A leucine on one strand of the target lay against two aromatic rings of the starting antibody. The target was the YcgL domain-containing protein CMD83_09455 from Gammaproteobacteria, and the binder was an Fv. All structures and outcomes here were computed, and none was checked by experiment.

Target sequence: MSPIVCNVFKGNRKADTYLYVDKREGIARVPPELLGLMGELELALTFVLTPDRTLAREDPAVVVANIETTGYHLQLPPVDEQGQPDR

Starting design: VH: EVQLVQSGAEVKKPGSSVKVSCKASGGTISNLPMSWVRQAPGQGLEWMGGINPIFGYINYAQKFQGRVTITADESTSTAYMELSSLRSEDTAVYYCARLVERIGPDGNSIVSWGQGTLVTVSS VL: NFMLTQPHSVSESPGKTVTISCTRSSGSIRDDNLYWYQQRPGSAPTTVIYRYSYRPSGVPDRFSGSIDSSSNSASLTISGLKTEDEADYYCQSYDDSNEAWVFGGGTKLTVL

Antibody residues are marked heavy or light and numbered sequentially along each chain, rather than by an antibody scheme. Residues without a chain name belong to the target. Each design was made from the current lead, initially the starting design.

Heavy Tyr57→Gly was flagged as probably far looser in predicted binding than the current lead. In CDR-H2, the tyrosine had rested against Leu45 and Phe47, two hydrophobic strand residues. Glycine has no side chain to cover them and makes a loop more flexible, either of which could explain the loss. The variant could not be placed reliably, and the edit was dropped.

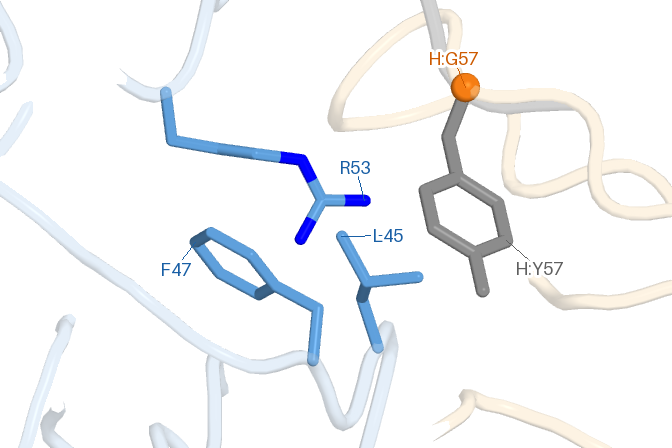
Heavy Tyr57→Gly laid onto the earlier pose, with the old side chain in gray, the new residue in orange, and target Leu45, Phe47 and Arg53 in blue. These views use one predicted model apiece and draw its polar contacts as dashes; the text counts only contacts that most of the models share.

For light Glu99→Phe, predicted affinity fell sharply. This CDR-L3 glutamate had done three jobs: it lay against Phe47 and Val48, hydrogen-bonded to the Val48 backbone and formed a salt bridge with Arg53. Phenylalanine could offer packing but neither polar contact, which probably mattered, although no dependable pose emerged. The glutamate stayed.

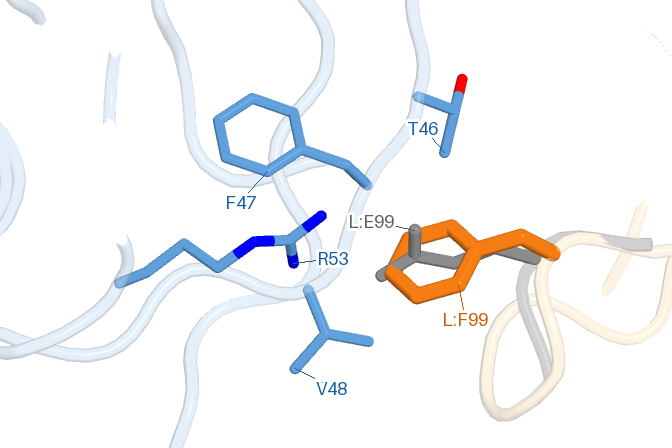
Light Glu99→Phe with target Thr46, Phe47, Val48 and Arg53.

Upon heavy Ser30→Asn, the complex was predicted to form about as readily as before. The CDR-H1 serine had only grazed Lys10, and asparagine found no lasting contact. Exchanging small polar residues at the rim apparently mattered little, and the edit was not kept.

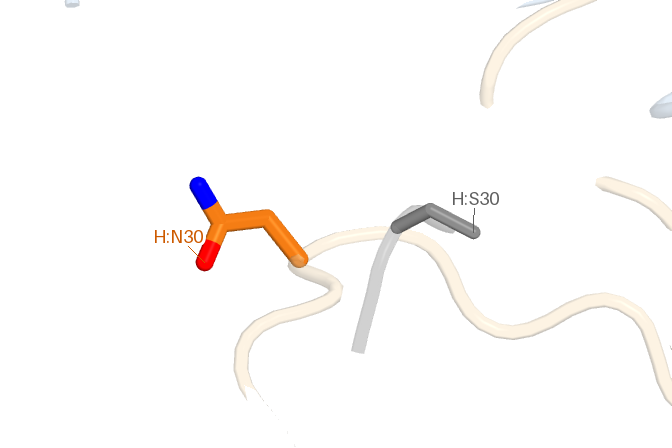
Heavy Ser30→Asn, with the old binder laid onto the new pose and no target residue near enough to draw.

The verdict on heavy Asn52→Val was greatly improved predicted binding. The CDR-H2 asparagine had hydrogen-bonded to the Ala44 backbone, whereas valine merely brushed Ala44 and Leu45. New contacts appeared in CDR-H1, where heavy Asn31 settled against Lys10 and Tyr18, and heavy Pro33 against Ala44. A compact nonpolar side chain may have let that neighboring loop sit closer, more than repaying the lost hydrogen bond. This design became the current lead.

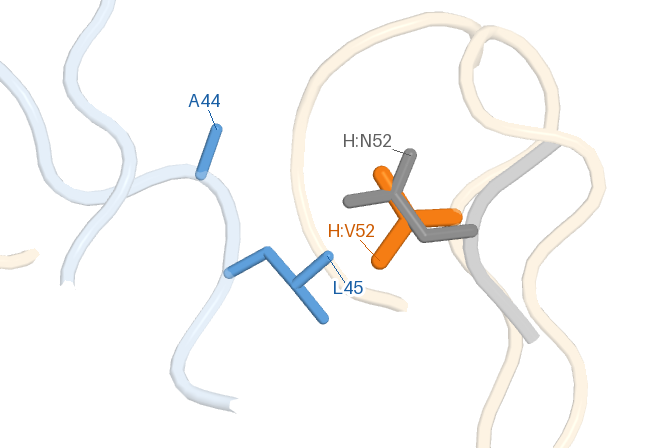
Heavy Asn52→Val with target Ala44 and Leu45.

Heavy Tyr57→Pro was predicted to bind far more loosely than the current lead. The tyrosine had still covered Leu45, and its replacement left no trustworthy pose. Proline restricts the backbone while glycine frees it, so the similar outcomes pointed to the missing aromatic side chain as a shared cause. The tyrosine was retained.

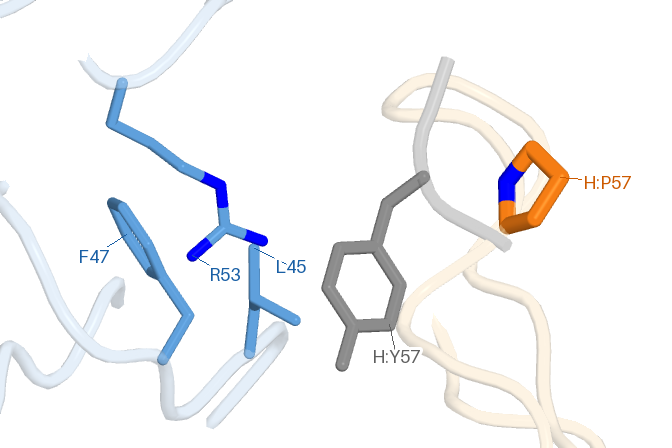
Heavy Tyr57→Pro with target Leu45, Phe47 and Arg53.

With light Asp32→Ala, computed affinity stayed about flat. A CDR-L1 salt bridge with Lys23 gave way to a faint touch. Heavy Asn31 also lost its packing against Tyr18, and heavy Arg102 a salt bridge with Glu40. These contacts seemed dispensable, as surface salt bridges can be when water competes for their charges. The current lead was unchanged.

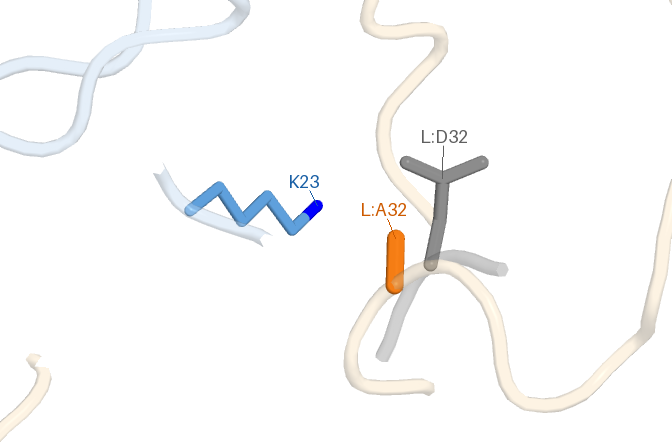
Light Asp32→Ala with target Lys23.

Upon heavy Asn31→Asp + light Asp32→Asn, the modelled complex formed more readily. Heavy Asp31 preserved the packing against Lys10 and Tyr18 and the hydrogen bond to Tyr18, and added a salt bridge with Lys10 despite lying near the like-charged Asp16. Light Asn32 gave up the bridge to Lys23, and heavy Arg102 its bridge to Glu40.

The new charge pair was a plausible source of the gain, since removing the charge at light position 32 had been neutral with alanine. Neither edit was tested alone, however, so the credit could not be assigned. Both were carried forward in the current lead.

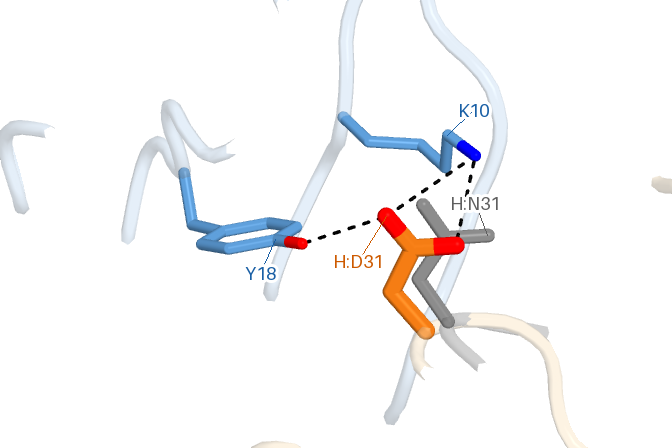
Heavy Asn31→Asp with target Lys10 and Tyr18.

The verdict on heavy Ile54→Arg + light Glu99→Arg was much reduced predicted binding. In CDR-H2, heavy Arg54 traded isoleucine's packing against Tyr18 for a hydrogen bond to it and a salt bridge with Asp16. Light Arg99 lay along Leu45, Thr46 and Phe47 but lost the links to the Val48 backbone and Arg53. Light Tyr94 also lost its hydrogen bond to the Thr46 backbone.

Removing the acidic partner of Arg53 would fit the earlier result with phenylalanine, although either arginine could have contributed. Both edits were discarded.

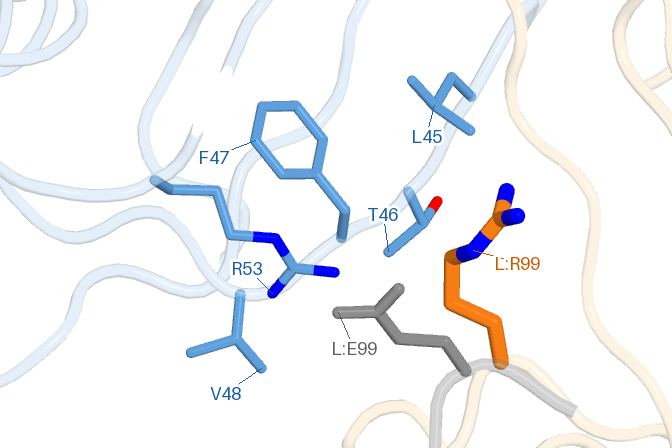
Light Glu99→Arg with target Leu45, Thr46, Phe47, Val48 and Arg53.

For light Asp96→Trp, predicted affinity dropped steeply. The CDR-L3 aspartate had nestled against Val5 and Lys23 while pairing with the lysine's charge. Tryptophan touched both and reached Thr46, and heavy Phe55 gained contact with Tyr20, but the salt bridge was gone. The extra packing apparently could not replace it, and the edit was set aside.

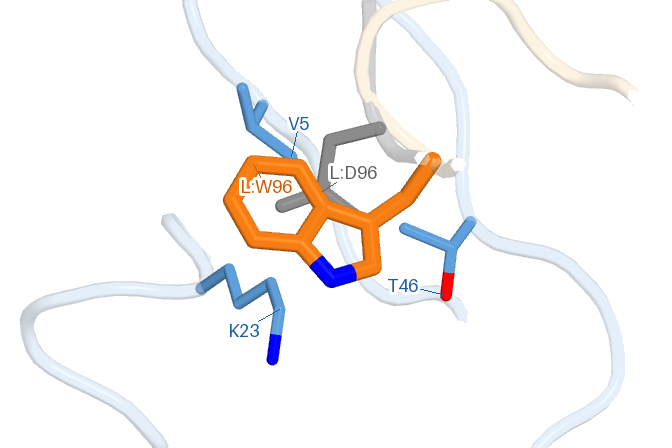
Light Asp96→Trp with target Val5, Lys23 and Thr46.

With heavy Ile103→Val, computed affinity held roughly level. Like isoleucine, valine at this CDR-H3 position leaned on Phe9 and Leu41 and shared a backbone-to-backbone hydrogen bond with Leu41. Both side chains are branched and hydrophobic, and one carbon fewer seemed tolerable here. The current lead kept isoleucine.

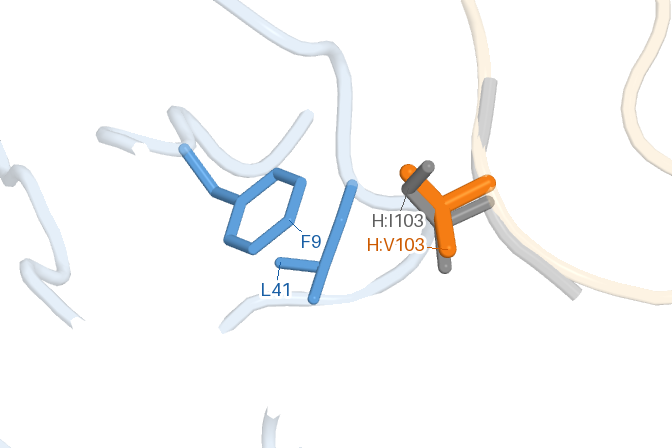
Heavy Ile103→Val with target Phe9 and Leu41.

Upon light Asp96→Lys, the complex was expected to form far less readily. The edit replaced the acidic partner of Lys23 with another positive charge. Turning attraction into repulsion was a reasonable explanation, though there was no reliable pose in which to examine it. The aspartate remained.

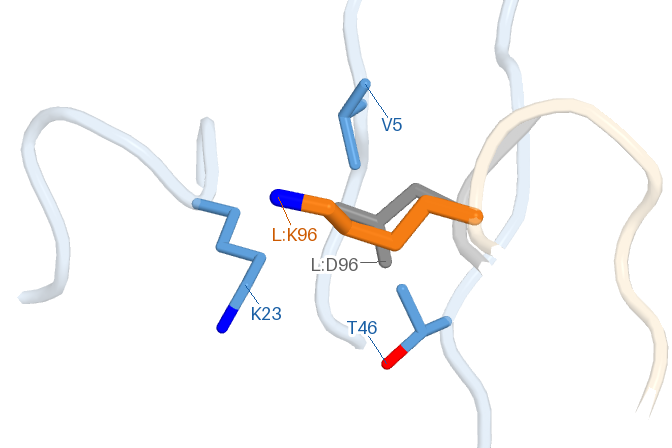
Light Asp96→Lys with target Val5, Lys23 and Thr46.

The verdict on heavy Ile103→Val + light Asp96→Phe was far weaker predicted binding. Valine again preserved the contacts with Phe9 and Leu41. Phenylalanine, like tryptophan, touched Val5, Lys23 and Thr46 without a salt bridge. Because valine alone had been neutral on this same lead, the light-chain edit was the likely cause. Neither was kept.

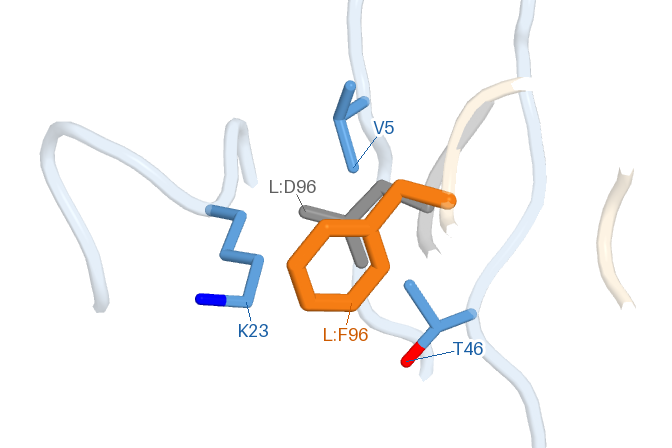
Light Asp96→Phe with target Val5, Lys23 and Thr46.

Heavy Glu101→Tyr was flagged as probably looser in modelled binding than the current lead. This CDR-H3 position retained its packing and backbone hydrogen bond with Leu43, and the ring also reached Phe9. Elsewhere, heavy Val100 lost its packing against Glu42, and light Asp31 its backbone hydrogen bond to Lys23. Making room for the ring may have shifted the antibody enough to outweigh the local gain. The edit was dropped.

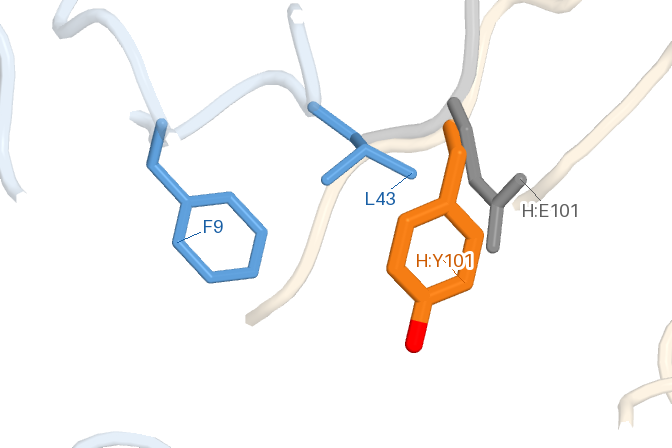
Heavy Glu101→Tyr with target Phe9 and Leu43.

For heavy Leu32→Asn, predicted affinity went up. The CDR-H1 leucine had simply rested against Lys10, whereas asparagine hydrogen-bonded to both Lys10 and Glu42. An amide can accept a hydrogen bond from lysine and donate one to glutamate, so it probably suited this charged patch better than a hydrocarbon did. This design became the current lead.

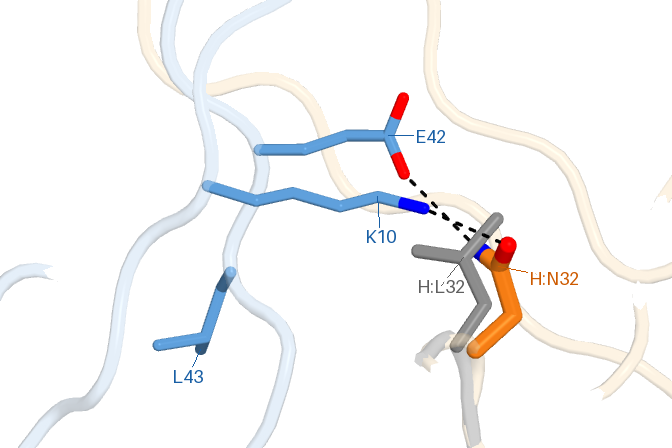
Heavy Leu32→Asn with target Lys10, Glu42 and Leu43.

Upon heavy Gly104→Lys, the modelled complex formed about as readily as with the current lead. The CDR-H3 glycine had made no persistent contact, and lysine only skimmed Glu40, without forming a salt bridge. Heavy Ile54 gained packing against Arg57, to no evident benefit. The position was probably too peripheral to help, and the edit was not carried forward.

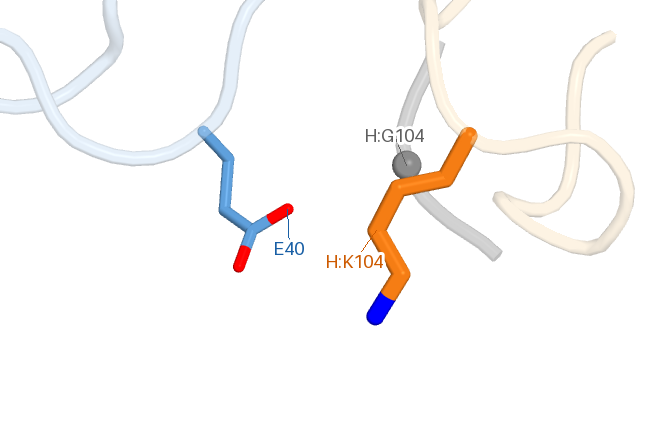
Heavy Gly104→Lys with target Glu40.

The verdict on heavy Ile103→Val + light Asn98→Gly was reduced predicted binding. Valine held on to Phe9 and Leu41 but missed Leu43, which isoleucine reached in this lead. In CDR-L3, light Asn98 had lacked a stable contact, and glycine just grazed Thr46. Light Tyr94 lost both its packing and its hydrogen bond with Thr46, while Lys23 lost a hydrogen bond from light Asp31 and gained one from light Asn32.

Glycine may have loosened CDR-L3, but valine had been tested alone only on an earlier lead, so the cause remained unresolved. Neither edit was kept.

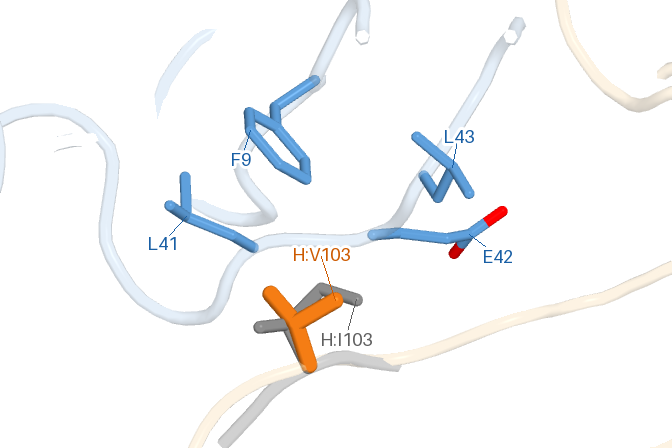
Heavy Ile103→Val with target Phe9, Leu41, Glu42 and Leu43.

The best design overall carried heavy Asn31→Asp + heavy Leu32→Asn + heavy Asn52→Val + light Asp32→Asn. It was predicted to bind far better than the starting design, with a confidently modelled interface.

Final design: VH: EVQLVQSGAEVKKPGSSVKVSCKASGGTISDNPMSWVRQAPGQGLEWMGGIVPIFGYINYAQKFQGRVTITADESTSTAYMELSSLRSEDTAVYYCARLVERIGPDGNSIVSWGQGTLVTVSS VL: NFMLTQPHSVSESPGKTVTISCTRSSGSIRDNNLYWYQQRPGSAPTTVIYRYSYRPSGVPDRFSGSIDSSSNSASLTISGLKTEDEADYYCQSYDDSNEAWVFGGGTKLTVL

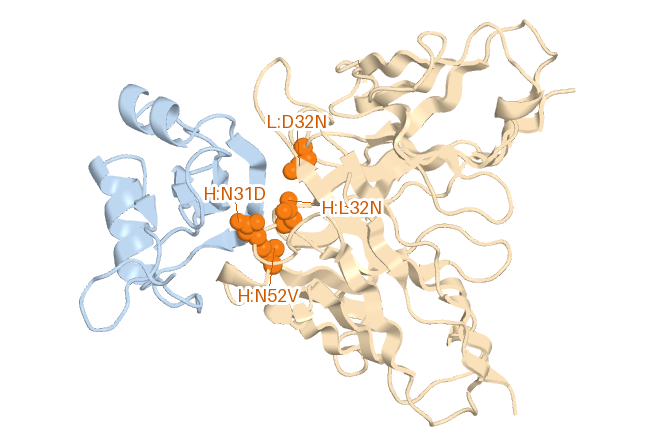
The whole final complex, with the target in pale blue, the antibody in pale orange and the side chains that differ from the start as orange spheres.

Against this target, the predictions favored a hydrophobic center in CDR-H2, with a small nonpolar residue at heavy position 52 and tyrosine at heavy position 57 over Leu45 and Phe47. Heavy Phe55, never edited, covered Val8, Tyr18, Tyr20, Ala44 and Leu45. Heavy positions 101 and 103 paired their backbones with Leu43 and Leu41, with glutamate preferred to tyrosine at the former and a branched hydrophobic side chain fitting the latter.

Around that center, the predictions favored matched polar groups: an amide at heavy position 32 between Lys10 and Glu42, probably an acid at heavy position 31 beside Lys10, and acids at light positions 96 and 99 facing Lys23 and Arg53. Light Tyr94 held Thr46, while heavy positions 30 and 104 and light position 32 tolerated the edits tried. The changes to avoid, as modelled, were removing the ring of heavy Tyr57 and replacing either of those CDR-L3 acids with an aromatic or basic residue, even where the replacement touched more of the target.